# A nanobody against a carrier domain-containing protein

The target was a carrier domain-containing protein.

Target sequence: MNKNNIKEKLQSVFVDVFDDEDLTISNSTNSDDIEEWDSLNHIALVLSIEKCFNIRFMTGEVQSLNDVGEMIKLLEEKTSINS

Starting nanobody sequence: QVQLQESGGGLVQPGGSLRLSCAASGFTDDDLIDYWVRQAPEKGLEWVSTIDDDGSRIYYKDSVKGRFTVSRDNAKNTLYLQMNSLKPEDAAQYYCAKFGITIDEDRVRIRIKFYRGQGTQVTVSS

Folding the sequences together gives this model.
Amino acid sequence: MNKNNIKEKLQSVFVDVFDDEDLTISNSTNSDDIEEWDSLNHIALVLSIEKCFNIRFMTGEVQSLNDVGEMIKLLEEKTSINS
Amino acid sequence: QVQLQESGGGLVQPGGSLRLSCAASGFTDDDLIDYWVRQAPEKGLEWVSTIDDDGSRIYYKDSVKGRFTVSRDNAKNTLYLQMNSLKPEDAAQYYCAKFGITIDEDRVRIRIKFYRGQGTQVTVSS
């Protein structure tokens, strides 16, 4: 998938996970920018992304997915190789 | 009517072990993701462990890796948490939870379902 399509899907996932229709993501968006982004919602976000993109993150990747830019980069790699 | 019922909590000394169980009933979906979460007094919910819907991926909070083991018996609809080498900071009310994600075929729209039991208390004291 290209980065624009990835960002659109990811935007929808963030809105749904955090229940905030006004939420807008950027590459620098991280847990400091979203008050509701705690450890529980982080895992919910990661698993929602996996289901939405039909991909699997490795254990080390889950712990390092701390901003949207890293998420987009990794998703681009996984959706071009892993099918 | 869906229900989650935790059991197996109790009082244990530091370094001790407990095995928590979570019996599920009334769930018709097989693709729900199972969580263990915990809450210490006057604190928010803290994620502990996750096992995905087919059991192929298991995640742990860093502070419990190597000490806690999650498992599931699908025939009994029961989720387990084996807790070894317990520390005072592990003391909390422990909950099992189920997380469901439904994707709308039309567009990227996600419906999230979250279920949690009443919990079981784990106390660690010297």

All structures and effects described here were predicted by computation, and none was checked by experiment.

## The CDR loops

The first mutant carried E105F and F114H in the nanobody's CDR3, and its predicted affinity was about the same as that of the starting design. One mutation replaced an acid with an aromatic ring, and the other made a ring more polar. Neither design could be placed reliably on the target, and the starting sequence was kept.

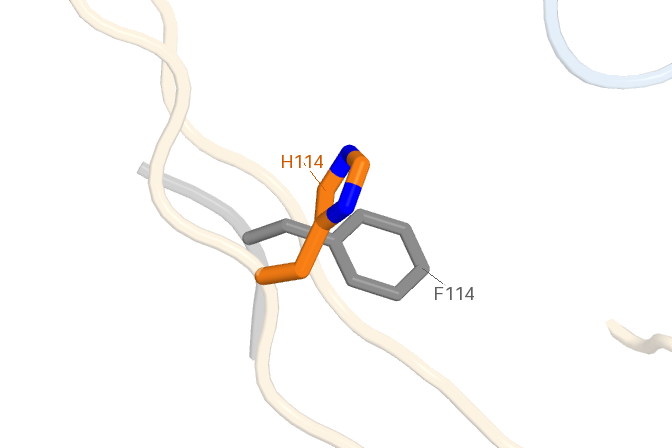
F114H, with no target residue near enough to draw; close-ups show old side chains in gray, new ones in orange and target residues in blue. These views use one predicted model apiece and draw its polar contacts as dashes; only those that persist from model to model count as bonds in the text.

With Y35F in CDR1 and D52S, D54S and S56R in CDR2, computed binding went down. CDR2 lost two acids and gained a base, but without a dependable binding mode for either sequence, no contact could explain the decline. The mutations were dropped.

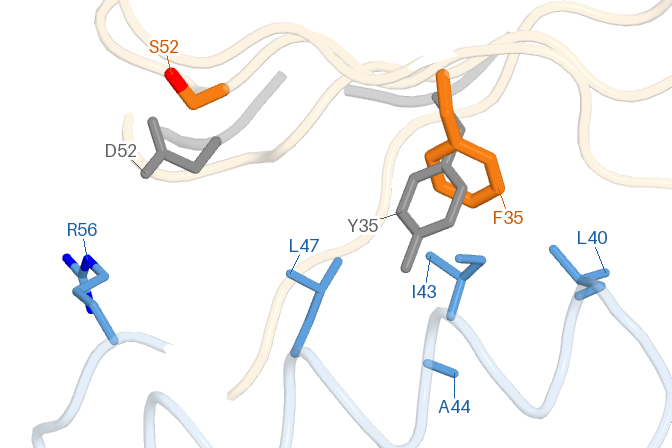
Y35F and D52S, with target L40, I43, A44, L47 and R56.

Three CDR3 mutations, I103V, V108N and I110V, made the modelled interaction stronger and gave the best design so far. The nanobody now took up a defined position. Its V103 lay against target K51 and C52, while V110 rested on target D16 and S48 and formed a backbone hydrogen bond to that aspartate. N108 only grazed target K9, S12 and D16. The shorter valines may have let the loop approach the helices more closely, although no mutation was tested alone.

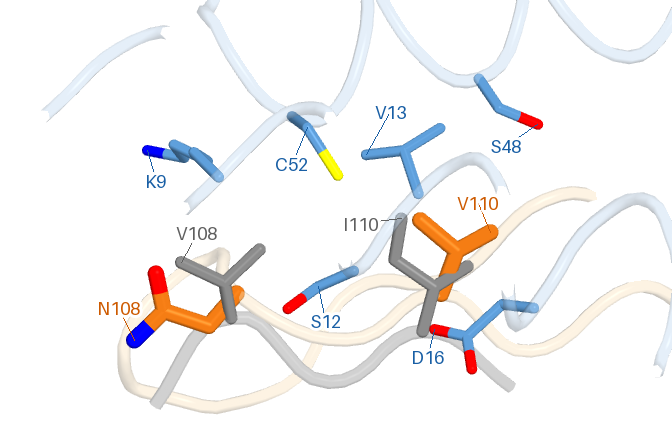
I110V and V108N, with target K9, S12, V13, D16, S48 and C52.

## The helical face around target A44 and L47

Adding I33V in CDR1 and F99L in CDR3 was predicted to be helpful, and both were carried forward. V33 kept the contact with target L47, while L99 touched target A44 alone, where phenylalanine had also reached L47. Elsewhere, binder Y35 and R57 gained hydrogen bonds to the backbone of target A44 and F57, respectively, and binder R109 settled against target D16. Trimming two hydrophobic side chains perhaps allowed the surrounding surfaces to fit more closely.

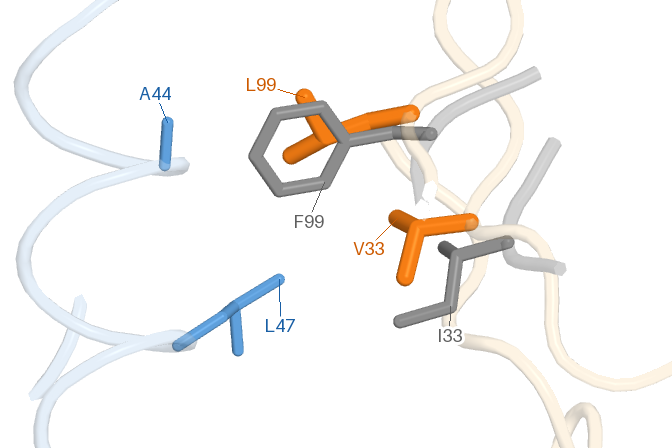
F99L and I33V, with target A44 and L47.

The mutant combining R57Y, Y59I and V110D was predicted to bind far worse than the best design so far and was discarded. It had no reliable placement. Previously, binder R57 had formed a salt bridge with target E50, Y59 had covered target T59 and V62, and V110 had lain against target D16. Tyrosine could not replace the ion pair, and an aspartate beside target D16 would probably have been repelled.

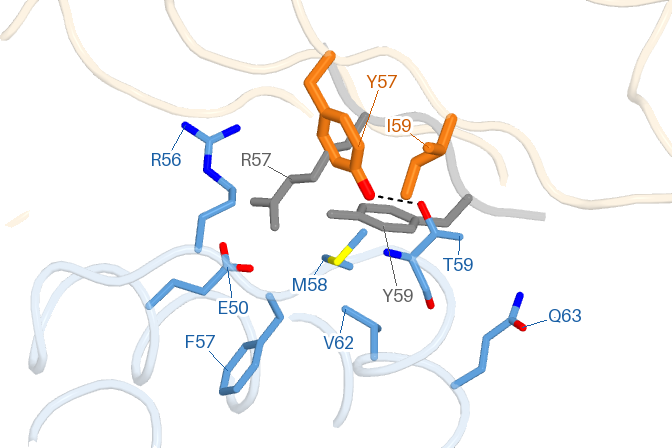
R57Y and Y59I, with target residues including E50, R56, F57, T59 and V62.

Y35R and D54T sent computed binding sharply down, left no well-defined complex and were not kept. Binder Y35 had packed against target L40 and I43, whereas D54 had only brushed target R56. Putting a charged arginine on that hydrophobic patch seemed the likelier cause.

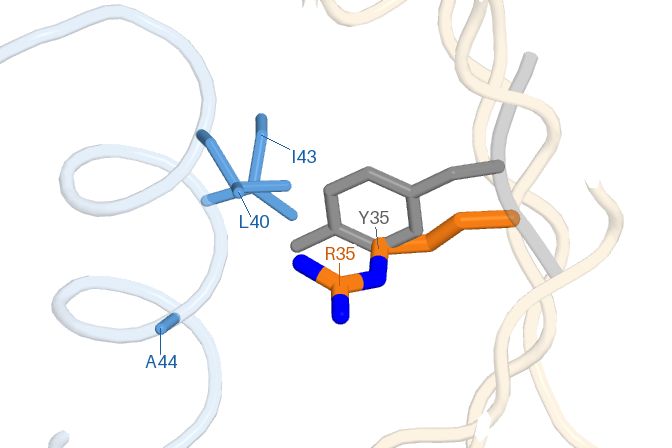
Y35R, with target L40, I43 and A44.

For Y59S, L99T, V110H and I112V together, predicted affinity was much lower, and the mutant, which could not be positioned with confidence, was set aside. All four original side chains had made packing contacts: Y59 with target T59 and V62, L99 with target A44, V110 with target D16, S48 and C52, and I112 with target V17. Smaller or more polar replacements plausibly weakened several parts of the interface at once.

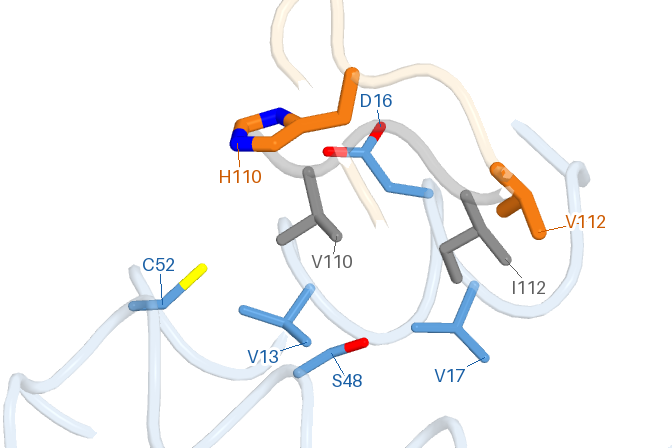
V110H and I112V laid onto the earlier design's pose, with target V13, D16, V17, S48 and C52.

Y35V, T50E, I58Y and I101E were together predicted to be harmless but no improvement, so the best design so far stood. The nanobody, however, sat differently. Binder I101 had lain across target L47, S48 and K51, whereas E101 made no lasting contact, and neither did Y58. Binder V35 now met target L47, and the new glutamate at position 50 paired with target R56 while lying near the like charge of target E50. The similar outcome therefore said little about what the earlier arrangement would tolerate.

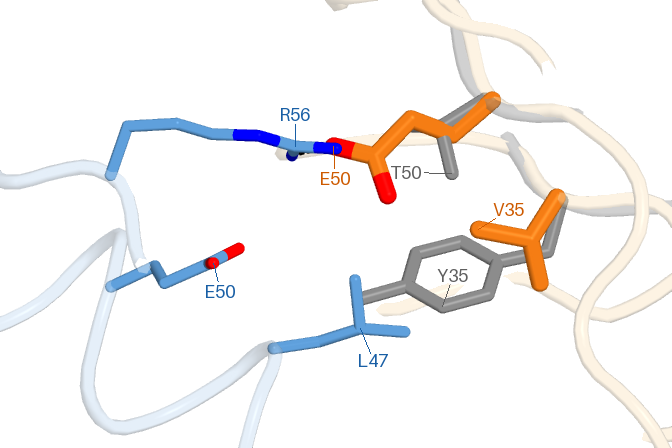
Y35V and T50E, with the old binder laid onto the new pose beside target L47, E50 and R56.

## CDR2 near target R56, and CDR3 along the helices

The modelled interaction became much weaker with L32Y, D52T and N108G, which were rejected. No trustworthy placement remained. Binder D52 had formed a salt bridge with target R56, while L32 had no stable contact and N108 only glancing ones. The lost ion pair, a bulkier CDR1 or a more flexible CDR3 could each have contributed, and this mutant could not distinguish them.

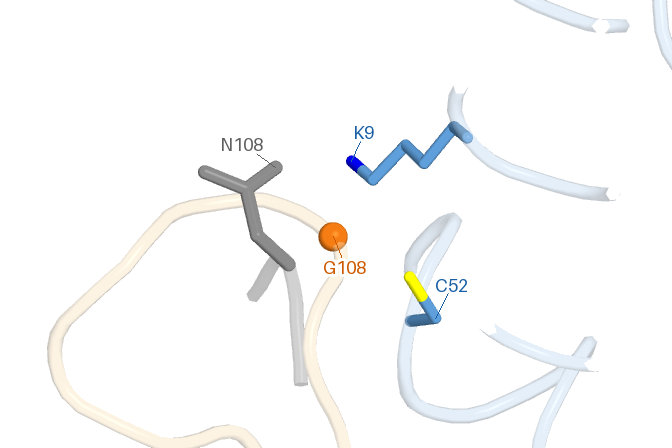
N108G, with target K9 and C52.

D52S, Y59F, R107P and V110L were predicted to be very harmful as a group and were not retained. F59 kept the tyrosine's packing, and L110 kept the valine's contacts while adding target V13. Binder R107, however, had hydrogen-bonded to target K9 and K51 and lain against target C52 and N54, whereas proline merely skimmed K9. Binder V103 also lost its packing, and positions 52 and 56 lost their bonds to target R56. Proline, which restricts the backbone and lacks an amide hydrogen, may have distorted CDR3.

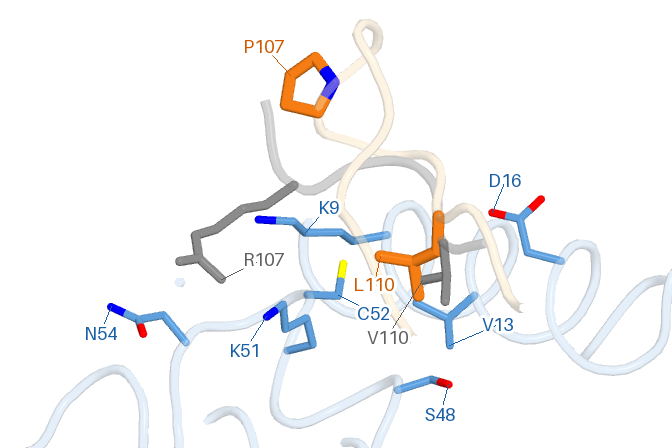
V110L and R107P, with target residues including K9, V13, D16, K51, C52 and N54.

Computed binding went up with D34G, D52T, E105F and F114H, and this mutant became the best design so far. The contacts did not explain the gain. G34, T52 and F105 had no steady partners, the salt bridge to target R56 was gone, and H114 hardly reached target L40, on which phenylalanine had rested. Binder Y59 took over target I43 from Y35, and binder Y35 and R57 lost their hydrogen bonds to the target backbone. The aspartate at position 52 was evidently dispensable in this setting.

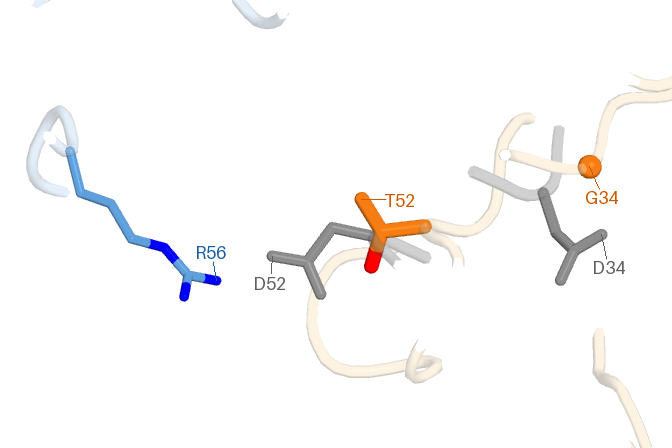
D52T and D34G, with target R56.

A mutant bearing S56R, Y59L and I101L had far lower predicted affinity and no settled binding mode, and was dropped. Binder S56 had hydrogen-bonded to target R56, so an arginine there probably brought two positive charges together. Y59 had contacted target I43, and I101 target L47, S48 and K51. Leucine kept both positions hydrophobic but may have matched neither shape.

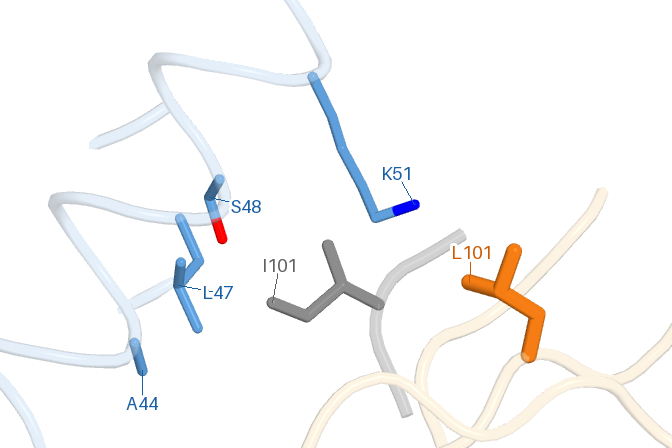
I101L laid onto the earlier design's pose, with target A44, L47, S48 and K51.

## CDR3 around target D16 and V17

With Y59N, L99H, R109Y and H114P, the nanobody was predicted to bind much worse, and the set was abandoned. Its position on the target became uncertain. The mutations removed the charge that paired binder R109 with target D16 and put polar groups where Y59 and L99 had met target I43 and A44. Either change could have been costly, as could a proline in the CDR3 backbone.

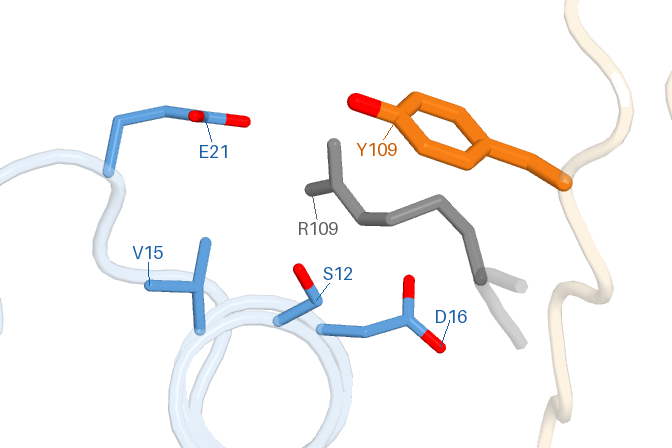
R109Y, with target S12, V15, D16 and E21.

Predicted affinity was higher with D53E, G100K, D106E and I112L, all of which were carried forward. Binder E53 formed a salt bridge with target K51, where the shorter aspartate had made no stable contact. L112 preserved the packing on target V17, and K100 and E106 had no steady partners. Binder F105 gained a contact with target C52, while V110 lost one with target S48. The extra reach of E53 offered a plausible explanation, though it was not isolated.

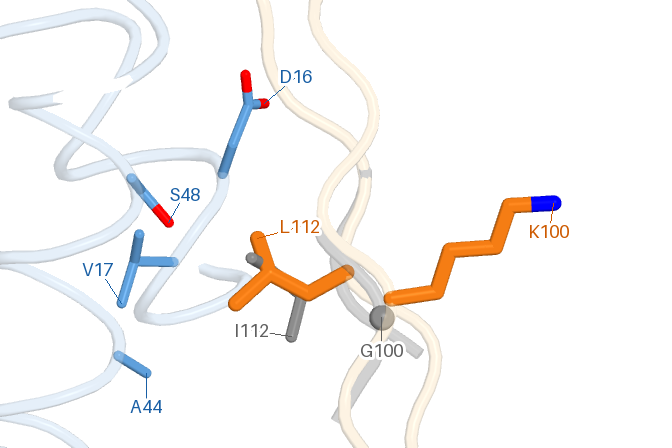
I112L and G100K, with target D16, V17, A44 and S48.

I101N, R109Y and V110Y made the modelled interaction far weaker, gave no reliable complex and were discarded. Binder R109 had by now been bridging target D16 and E21, a role that neutral tyrosine could not fill. Asparagine was probably a poor substitute for I101 against target L47, and a large ring at position 110 may have disturbed the backbone hydrogen bond to target D16.

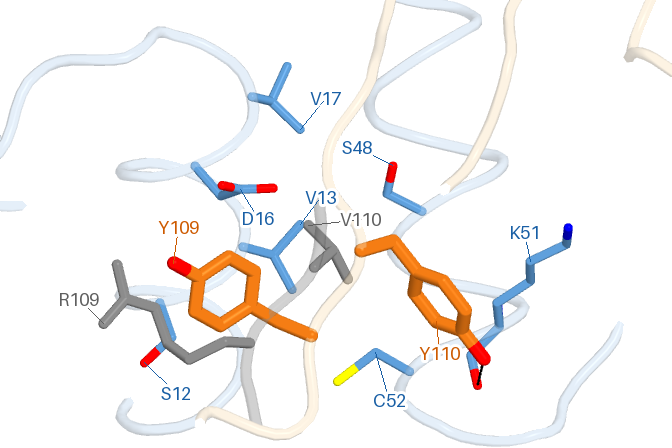
R109Y and V110Y, with target residues including S12, V13, D16, V17 and S48.

## The surface from target L40 to R56

The combination Y35N, D54Y, I101F and N108E was predicted to be strongly harmful and was not adopted. F101 retained the isoleucine's partners, but N35 no longer packed against target L40, E108 lost target K9, and position 54 still made no steady contact. The nanobody shifted: its framework W47 left target S39 and L40, and its T50 left target I43. New hydrogen bonds to target S39 and E50 apparently did not make up for the lost packing.

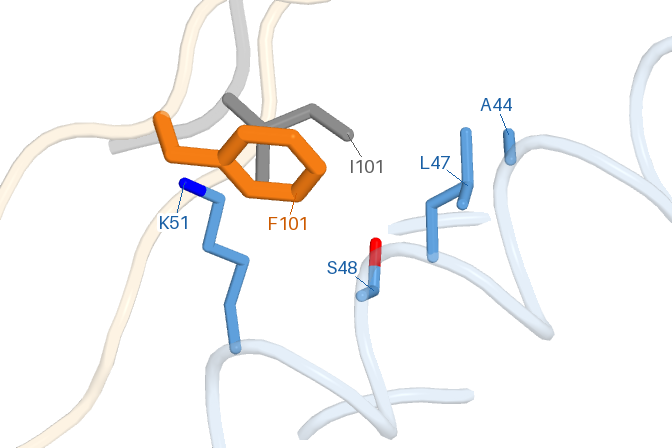
I101F, with target A44, L47, S48 and K51.

After S56Q, R57Y, F105I and L112F, computed binding fell steeply, and the best design so far was unchanged. Binder position 56 lost its hydrogen bond to target R56, and Y57 leaned on that arginine without replacing the salt bridge to target E50. Binder I105 lacked the contact with target C52, and W47 lost target L40. F112 spread onto target D16 and S48 as well as V17, but the losses seem to have outweighed this broader contact.

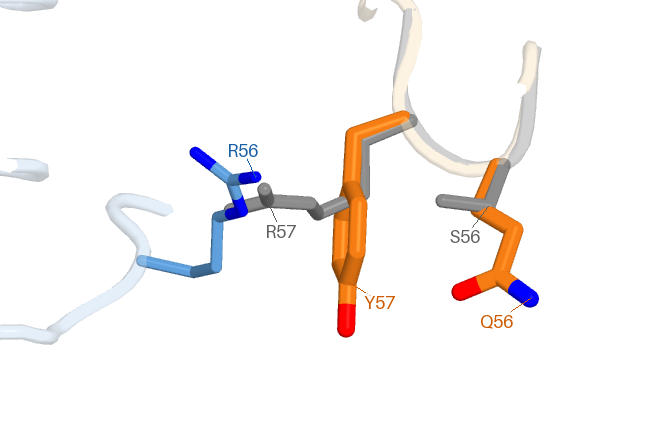
R57Y and S56Q, with the old binder laid onto the new pose beside target R56.

The mutant with Y35H, R57K, Y59N and R109K was predicted to bind far worse and was rejected, although many contacts survived. H35 still touched target L40, K57 still paired with target E50, and binder N108 gained a backbone hydrogen bond to target S12. However, N59 kept target I43 without reaching V62, and K109 bridged target D16 but not E21. Tyrosine's broad ring and arginine's forked, charged tip may each have spanned two partners more readily than their replacements.

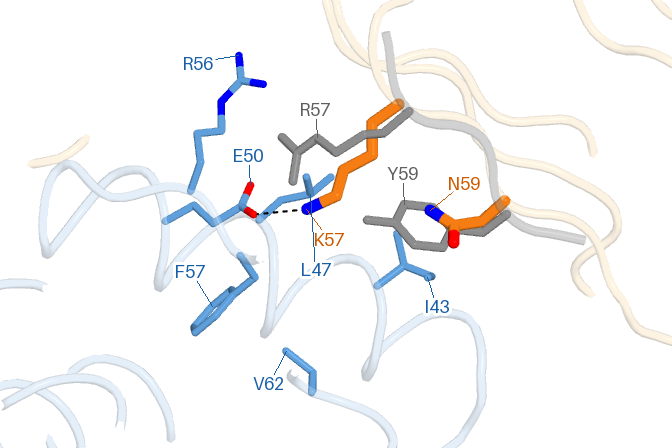
R57K and Y59N, with target I43, L47, E50, R56, F57 and V62.

## The interface as a whole

The best design overall carried I33V, D34G, D52T, D53E, F99L, G100K, I103V, E105F, D106E, V108N, I110V, I112L and F114H, and was predicted to bind far better than the starting nanobody.

Final sequence: QVQLQESGGGLVQPGGSLRLSCAASGFTDDDLVGYWVRQAPEKGLEWVSTITEDGSRIYYKDSVKGRFTVSRDNAKNTLYLQMNSLKPEDAAQYYCAKLKITVDFERNRVRLKHYRGQGTQVTVSS

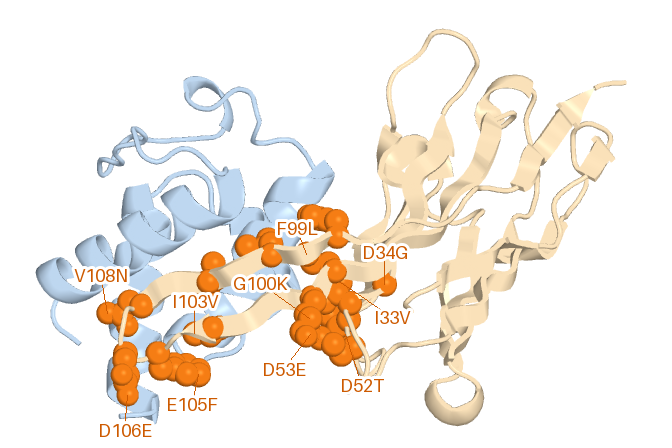
The final complex, with the target in pale blue, the binder in pale orange and side chains that differ from the start as orange spheres.

The predictions favored a hydrophobic center laid over the target's helices. Aliphatic side chains at binder positions 33, 99 and 101 covered target A44 and L47, while binder Y35, W47, T50 and Y59 covered target L40, I43 and V62. Further along CDR3, they favored compact valines at 103, against target K51 and C52, and at 110, whose backbone bonded to target D16, with leucine or isoleucine at 112 against target V17.

Around that center, the models preferred complementary polar groups: binder R109 for target D16 and E21, R57 for target E50, E53 for target K51, and the small S56 for target R56. They disfavored mutants that put polar residues into the packing positions, replaced Y59 or either salt-bridging arginine, enlarged residue 56 or 110, or introduced proline into CDR3. The one mutant that tolerated a charge at position 101 adopted a different pose. Because the mutations always came in groups, these preferences were better supported as a pattern than for any single residue.